# Mutating a nanobody against Appr-1-p processing protein

The target, Appr-1-p processing protein: MTRGRAALLELMHRYMGIAKAENFVILDGVSLLEIQKLTYLLQAWGENLQLRFMRGRYGPYAENLNHVLQRMEGHYLRGYGDRSEHVLKLRPIQLMPNAAATAQIWVDKNAPGLREGFTAIEELLLGFSSPYGVELLSTVHWVAIESGLESMPTVADVIQGVQDWSNRKQELFTPNHIQRAYDQLAKHGWLKS

The starting nanobody (both chains are numbered sequentially): QVQLQESGGGLVMTGGSLRLSCAVSGRTFDDFTIAWFRQAPGKEREFVSGMVWDVDSTYSADSVKDRFTISRDKTKNTVYLQMNSLKPEDTAVYYCAAMDYAYISYIANPSFYQYWGQGTQVTVSS

The two are predicted to dock like this:
């Protein structure tokens, strides 16, 4: 119904299409982790979602996005409103029937410029369309652009910045994988400050 | 570094029961998913059952859903697979594996698991 809601719903739909094509997915839906990273990338692309991203355990994280998801529960989404503790971050959130089509019609009529953002993200996500991939891309992007490094950081600077994020990041992401994410972002024009 | 060690495999008759154990060392499991996989000779590794350490929710392959139960003991840092009503087609090497819980939608995909045990043989005879 709103610009932010339509953007999120269409982004989830497009992401699921790529993820299913590239990976085996046992749970049908998109996790909060993945939604957080996808909306981070859309805002970094240039869409002002008014989200306040901060450095979190799983990369960039905006607490105020959670309220948007909660308000869409039962209308366009299902599976967000569980009482589970950390499991809320893990539980797949599913699009309700016709949610994607409704969002697409709304975007076509009211905000056709968002399609450029969706296409840019889809191209970026090729080979990275999983929770691991979107966390890696968003973390590398944050370190390169949002963390206060000088303009034009080297890949070595970015690798060091990701490793300094936490012991978890250091164990989870190899320098080789960080390099590949850096190259993907550079190739698609995401590393311009 | 997380290390996983399976035990409890062996020979059992059709219809019998067996309990596998996976001892975990290296750190606590507040953010990990643990799963059992199995591989029969000449076949691909397949998902059996998994769970998130901090939550009682479990996930199992349809072929074992009513016969196998995954559980854990936090005080012993151990995960179990209780296998009941065993069949010859359950014969395989059983592996314990762990991944970051953030990747739960991929619980059945072995490519997302960072840590693997060495495996324990289960043989079900007629």
């Amino acid at each position: 119904m709103t610009r932010g809601r339509a953007a999120l719903l269409e982004l989830m739909h497009r992401y699921m299409g790529i993820a299913k094509a590239e990976n085996f997915v046992i749970l049908d839906g998109v996790s909060l982790l993945e939604i957080q990273k996808l909306t981070y990338l859309l805002q970094a692309w240039g869409e002002n979602l008014q989200l306040r991203f901060m450095r979190g355990r799983y990369g960039p994280y905006a607490e105020n996005l959670n309220h948007v998801l909660q308000r869409m529960e039962g209308h366009y989404l299902r599976g967000y409103g569980d009482r589970s503790e950390h499991v809320l971050k893990l539980r797949p959130i599913q699009l309700m029937p016709n949610a994607a089509a409704t969002a697409q019609i709304w975007v076509d009529k009211n905000a056709p410029g968002l399609r450029e953002g969706f296409t840019a993200i889809e191209e970026l996500l090729l080979g990275f369309s999983s929770p691991y991939g979107v966390e890696l891309l968003s973390t590398v992007h944050w370190v390169a652009i949002e963390s206060g490094l000088e303009s034009m950081p080297t890949v070595a600077d970015v690798i060091q910045g990701v490793q300094d994020w936490s012991n978890r990041k250091q164990e989870l992401f190899t320098p080789n994988h960080i390099q590949r994410a850096y190259d993907q972002l550079a190739k698609h024009g995401w590393l311009k400050s | 570094q997380v290390q996983l060690q399976e035990s409890g495999g062996g020979l059992v008759m059709t219809g019998g029961s067996l309990r596998l154990s996976c001892a975990v060392s290296g750190r606590t499991f507040d953010d990990f998913t643990i799963a059992w996989f199995r591989q029969a000779p000449g076949k691909e590794r397949e998902f059996v059952s998994g769970m998130v350490w901090d939550v009682d929710s479990t996930y199992s392959a349809d072929s074992v859903k009513d016969r196998f139960t995954i559980s854990r003991d936090k005080t012993k840092n151990t995960v179990y697979l209780q296998m009941n009503s065993l069949k010859p087609e359950d014969t395989a090497v059983y592996y314990c594996a762990a991944m970051d819980y953030a990747y739960i939608s991929y619980i059945a995909n072995p490519s997302f698991y960072q840590y693997w045990g060495q495996g324990t043989q289960v043989t079900v005879s007629s």

All structures and outcomes here are computed predictions, with no laboratory measurement behind them.

## 1. Position 102

The first design changes the binder's alanine 102 to proline in CDR3, where the alanine only grazes target Leu90.

With this mutation, the binder is predicted to bind the target better. Pro102 packs against target Lys89, and its ring may also stiffen the loop. This design becomes the reference, the best so far, on which further mutations are made.

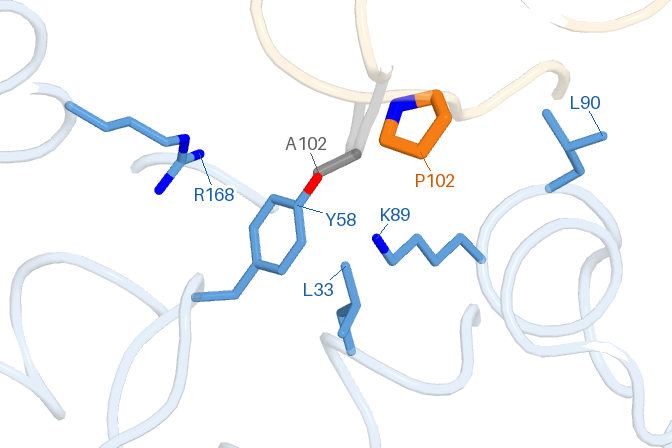
Alanine 102 to proline near target Lys89 and Leu90, with the old side chain gray, the new one orange and target residues blue. Each close-up shows one of several predicted models, with close polar atoms joined by dashes; the text follows the consensus of the predictions, so the two can differ.

## 2. Positions 102 and 106

This design pairs proline 102 to alanine with tyrosine 106 to arginine, both in CDR3. The proline rests on target Lys89, while the tyrosine packs against target Val25, Leu27, Glu34 and Pro131 and hydrogen-bonds to Glu34.

All told, the variant is predicted to bind far more weakly, with no reliable pose. Arginine probably suits this largely nonpolar patch poorly, though the proline's benefit is also removed.

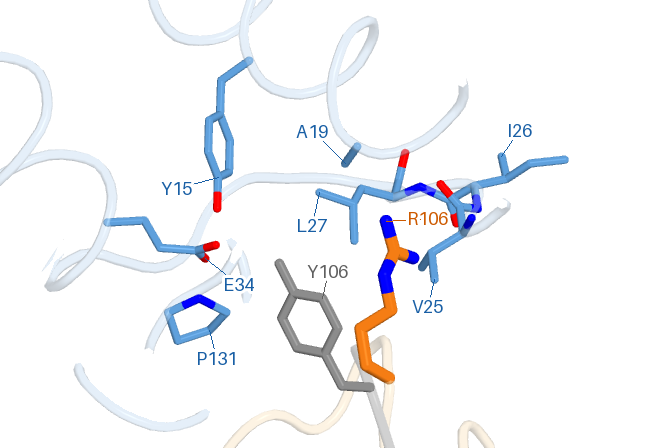
Tyrosine 106 to arginine, overlaid on the reference pose, near target Val25, Leu27, Glu34 and Pro131.

## 3. Positions 32, 103 and 114

The mutations are phenylalanine 32 to isoleucine in CDR1, and tyrosine 103 to isoleucine and glutamine 114 to histidine in CDR3. Phe32 has no stable target contact, Tyr103 packs against target Ser31, Leu33 and Pro131, and Gln114 brushes target Tyr132.

Their predicted effect is to strengthen binding, making this the new reference. Ile32 still lacks stable contact, Ile103 keeps the tyrosine's partners, and His114 packs on Tyr132. Binder Ile104 gains packing on target Leu90, and binder Asp100 trades its salt bridge with target Arg168 for packing on Leu172. This design alone cannot apportion the credit.

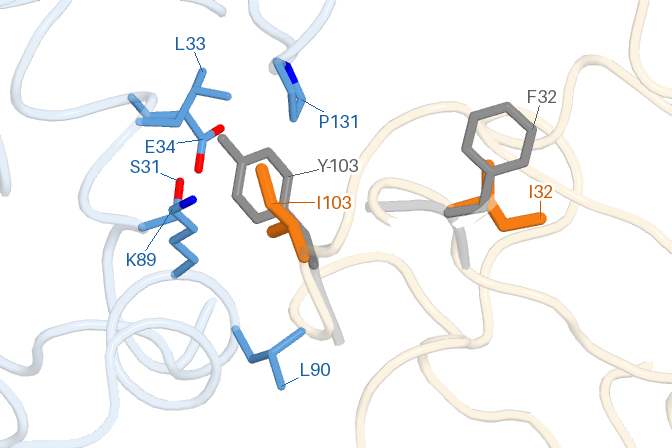
Tyrosine 103 to isoleucine and phenylalanine 32 to isoleucine, with target Ser31, Leu33 and Pro131.

## 4. Position 105

In CDR3, serine 105 to threonine replaces a residue that lightly touches target Val25, Leu27, Gly29 and Pro92.

If this mutation is made, the binder is expected to bind worse. Thr105 grazes only Leu27 and Pro92, and binder Val55, Ile104 and Phe112 lose packing on target His86, Leu90 and Val25, respectively. The branched side chain may nudge the loop out of place.

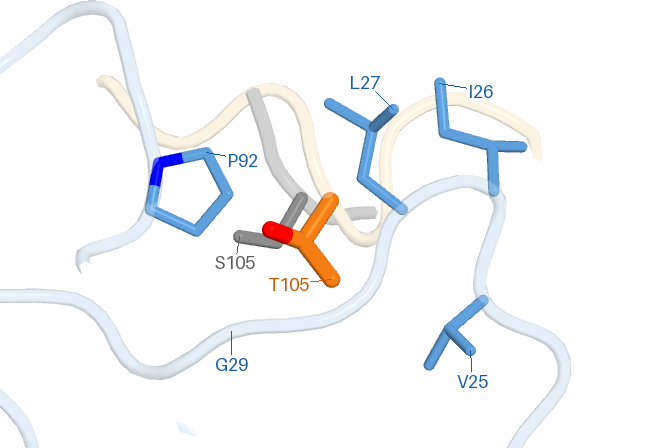
Serine 105 to threonine near target Val25, Leu27, Gly29 and Pro92.

## 5. Positions 55, 103 and 105

Here valine 55 to glycine in CDR2 joins isoleucine 103 to phenylalanine and serine 105 to glycine. Val55 packs against target His86 and Leu90, Ile103 against Ser31, Leu33 and Pro131, and Ser105 skims the surface around Leu27.

Overall, this variant binds far more weakly in the prediction. Gly55 only grazes Leu90, Phe103 loses Leu33, and Gly105 brushes Leu27 alone. Binder Asn109 gains packing on target Val25, but Ile104 loses Pro92. Reduced nonpolar packing and a floppier backbone could both contribute.

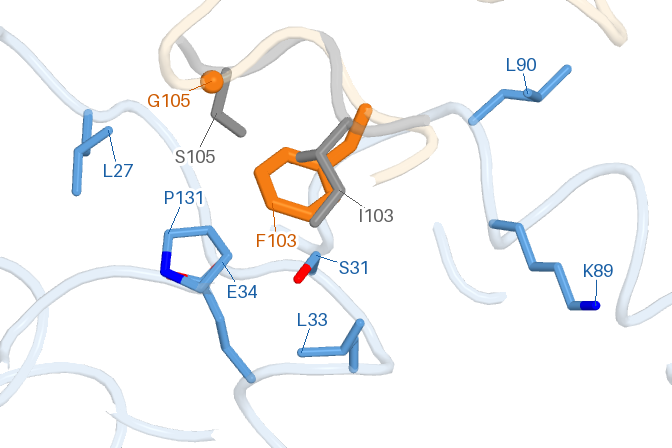
Isoleucine 103 to phenylalanine and serine 105 to glycine near target Leu27, Ser31, Leu33 and Pro131.

## 6. Positions 29 and 109

This design combines phenylalanine 29 to leucine in CDR1 with asparagine 109 to serine in CDR3. Phe29 makes no lasting target contact, and Asn109 brushes target Asn23 and Val25.

The pair leaves predicted binding about as it is, so the reference stays. Leu29 also lacks lasting contact, and Ser109 grazes Val25. Binder Arg27 moves away from the like-charged target Arg168, while Tyr106 loses packing on Val25, changes that may offset each other.

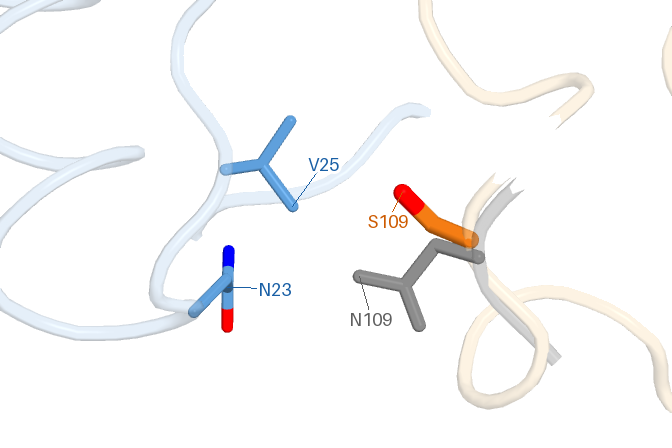
Asparagine 109 to serine beside target Asn23 and Val25.

## 7. Positions 57 and 105

Serine 57 to glycine in CDR2 accompanies serine 105 to threonine. Binder Ser57 has no stable target contact, while Ser105 lies lightly against target Val25, Leu27, Gly29 and Pro92.

With both mutations, the binder is predicted to bind worse. Gly57 gains no contact, and Thr105 now skims target Leu27, Gly29, Ser31, Leu90 and Pro92 without packing firmly. Threonine is the likelier cause, since it also lowers predicted binding alone.

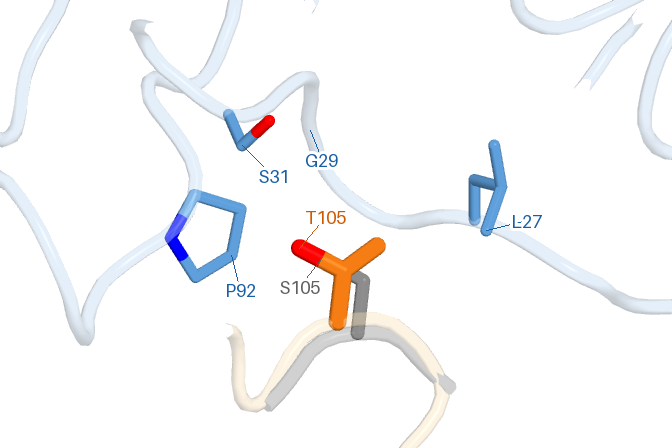
Serine 105 to threonine near target Leu27, Gly29, Ser31 and Pro92.

## 8. Position 103

Isoleucine 103 to tyrosine restores the starting residue where isoleucine packs against target Ser31, Leu33 and Pro131.

All told, the variant is expected to bind far more weakly. Tyr103 loses Pro131 and binder Ile104 loses target Pro92, although Asp100 leaves target Leu172 and regains its salt bridge with Arg168. A compact aliphatic side chain appears to fit better than a ring, which suggests that Ile103 contributes to the gain in design 3.

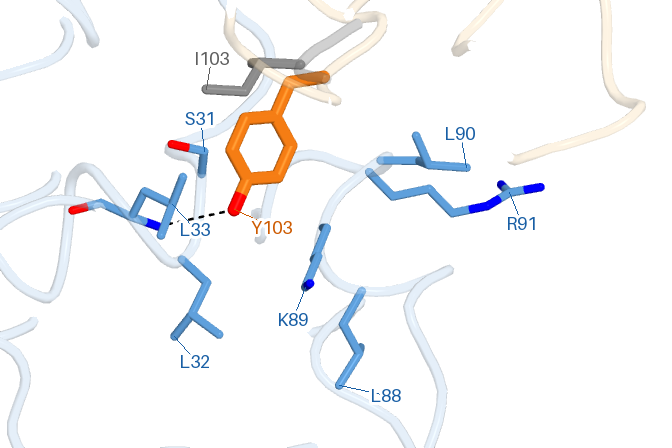
Isoleucine 103 to tyrosine near target Ser31, Leu33 and Leu90.

## 9. Position 101

The mutation is tyrosine 101 to histidine in CDR3. The tyrosine packs against target Leu33, Tyr58, Pro131 and Tyr132 and hydrogen-bonds to Glu135.

Its predicted effect is to weaken binding greatly, leaving no dependable pose. Histidine is shorter and more polar, so it probably cannot both fill this site and reach Glu135.

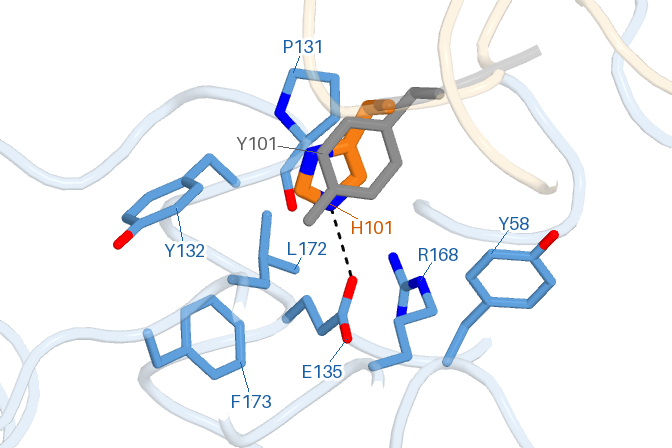
Tyrosine 101 to histidine among target Tyr58, Pro131, Tyr132 and Glu135.

## 10. Positions 100, 102 and 104

CDR3 receives aspartate 100 to methionine, proline 102 to tyrosine and isoleucine 104 to glutamine. Asp100 packs on target Leu172, and Pro102 now grazes Tyr58, Lys89 and Leu90. Ile104 packs on Leu90, Arg91 and Pro92 and shares a backbone hydrogen bond with Leu90.

If these mutations are made, predicted binding is far worse. Met100 keeps Leu172 and Tyr102 packs on Lys89 and Leu90, but Gln104 only brushes Leu90. Binder Ile103 and Tyr106 also lose some packing, despite a new hydrogen bond from Tyr115 to the backbone of target Glu171. Losing the hydrophobic anchor at 104 is a plausible cause, though it is not tested alone.

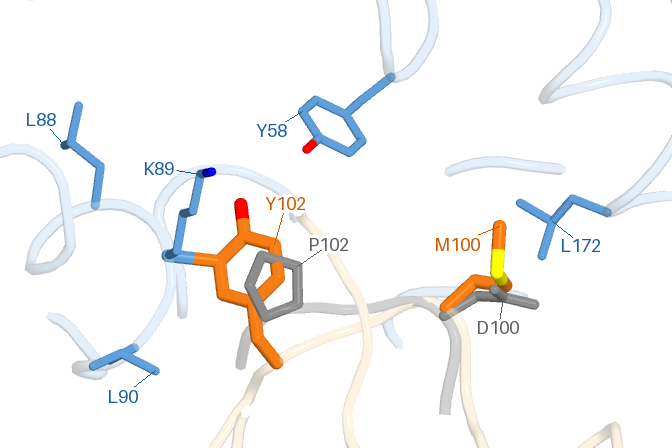
Proline 102 to tyrosine and aspartate 100 to methionine, with target Lys89, Leu90 and Leu172.

## 11. Positions 109 and 111

Asparagine 109 to serine returns, with serine 111 to asparagine in CDR3. Asn109 grazes target Asn23 and Val25, and Ser111 has no consistent target contact.

Taken together, the variant is predicted to bind more strongly and becomes the reference. Ser109 brushes Val25, and Asn111 gains no contact. Binder Arg27 leaves target Arg168, but it does so in design 6 too, so the contacts do not explain the gain.

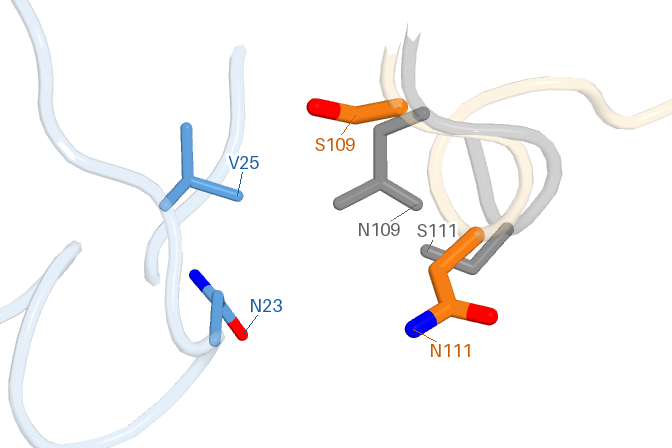
Asparagine 109 to serine and serine 111 to asparagine, with target Asn23 and Val25.

## 12. Position 114

Histidine 114 to serine removes a ring that packs on target Tyr132.

This leaves expected binding about the same, and the reference keeps histidine. Ser114 has no stable contact, while binder Asp31 gains packing on target Tyr58 and a salt bridge with Arg168. The ring's contact is either minor or compensated for.

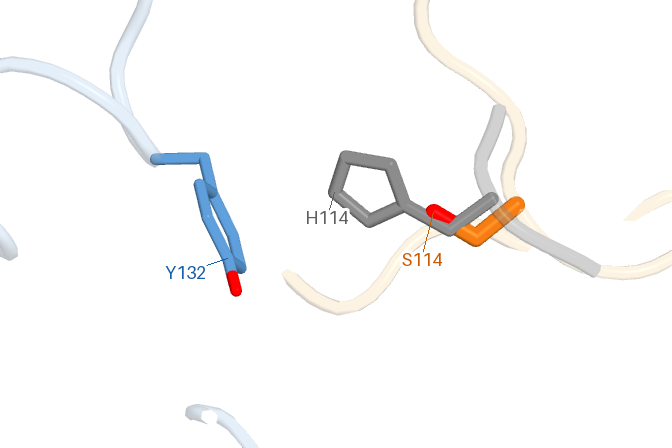
Histidine 114 to serine beside target Tyr132.

## 13. Position 31

In CDR1, aspartate 31 to tryptophan replaces a residue that packs and forms a salt bridge with target Arg57 and hydrogen-bonds to Tyr58.

With tryptophan, the binder is predicted to bind better, giving a new reference. Trp31 packs against target His86 and Lys89. Target Arg57 finds a salt bridge with binder Asp100 and a backbone hydrogen bond with Asp30. The broad ring and these replacement bonds probably outweigh the costs: Asp100 and Ile104 lose some packing, and binder Arg27 again approaches target Arg168.

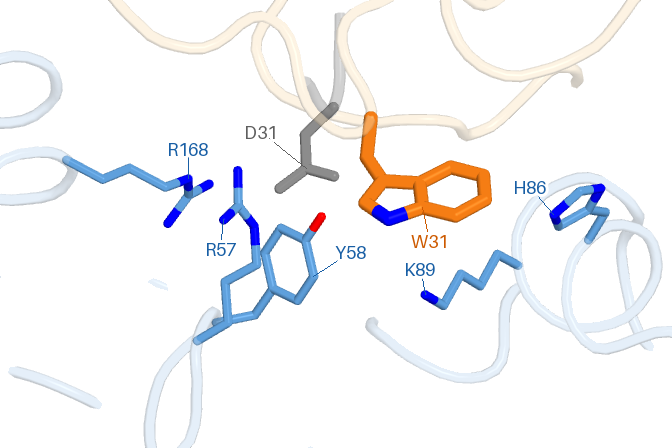
Aspartate 31 to tryptophan, with target Arg57, Tyr58, His86 and Lys89.

## 14. Position 101

Tyrosine 101 to histidine is now tried alongside Trp31. The tyrosine still packs against target Leu33, Tyr58, Pro131 and Tyr132 and hydrogen-bonds to Glu135.

All told, the variant is predicted to bind far more weakly, again without a reliable pose. The gains elsewhere apparently cannot replace this anchor.

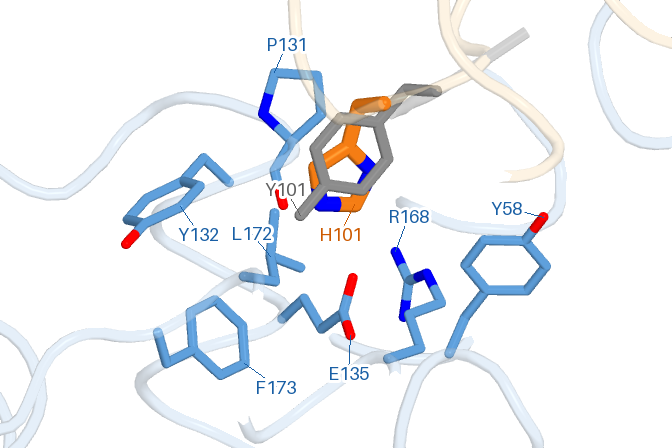
Tyrosine 101 to histidine near target Tyr58, Pro131, Tyr132 and Glu135.

## 15. Positions 101, 105 and 106

This design makes tyrosine 101 to glycine, serine 105 to tyrosine and tyrosine 106 to phenylalanine. Besides packing, Tyr101 and Tyr106 hydrogen-bond to target Glu135 and Glu34, respectively, while Ser105 grazes Val25, Leu27 and Pro92.

The predicted effect is to weaken binding sharply, and no trustworthy pose emerges. Both tyrosine hydroxyls are gone and position 105 may be crowded, but losing the ring at 101 could be enough by itself.

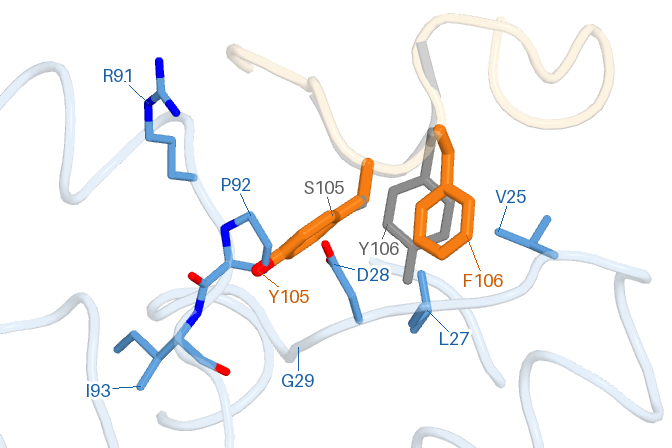
Serine 105 to tyrosine and tyrosine 106 to phenylalanine, overlaid on the reference pose, near target Val25, Leu27 and Pro92.

## What this target wants

Design 13 is the best overall, with a confidently modelled interface and far better predicted binding than the start. It carries Trp31, Ile32, Pro102, Ile103, Ser109, Asn111 and His114.

Its sequence: QVQLQESGGGLVMTGGSLRLSCAVSGRTFDWITIAWFRQAPGKEREFVSGMVWDVDSTYSADSVKDRFTISRDKTKNTVYLQMNSLKPEDTAVYYCAAMDYPIISYIASPNFYHYWGQGTQVTVSS

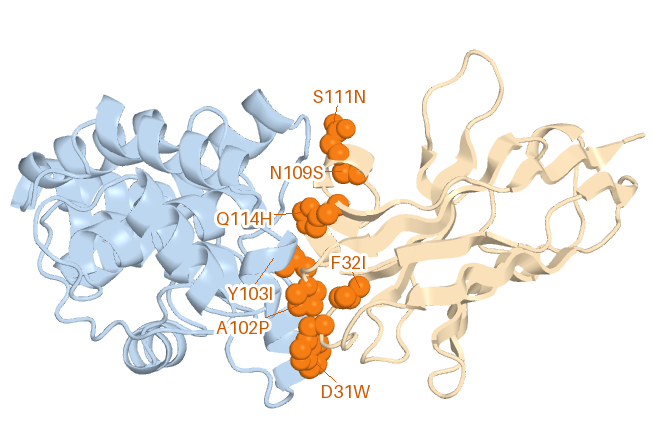
The final complex, with the target pale blue, the binder pale orange and side chains that differ from the start as orange spheres.

The predictions favor an interface led by CDR3. Binder Tyr101 and Tyr106 each combine ring packing with a hydrogen bond to a target glutamate, and the evidence is firmest for Tyr101. Between them, the predictions prefer proline at 102, compact hydrophobic residues at 103 and 104, and a small serine at 105.

Around this core, the favored design places Trp31 against target His86 and Lys89, Val52 and Val55 on Leu90, and Phe112 on Val25 and Pro131. Binder Asp100 pairs with target Arg57 and Arg168, and binder Arg27 with Glu171. Position 114 appears tolerant.

The predictions argue against histidine at 101, tyrosine at 103 and threonine at 105. Less certainly, because those mutations come in groups, they also disfavor glycine at 55, glutamine at 104 and arginine at 106.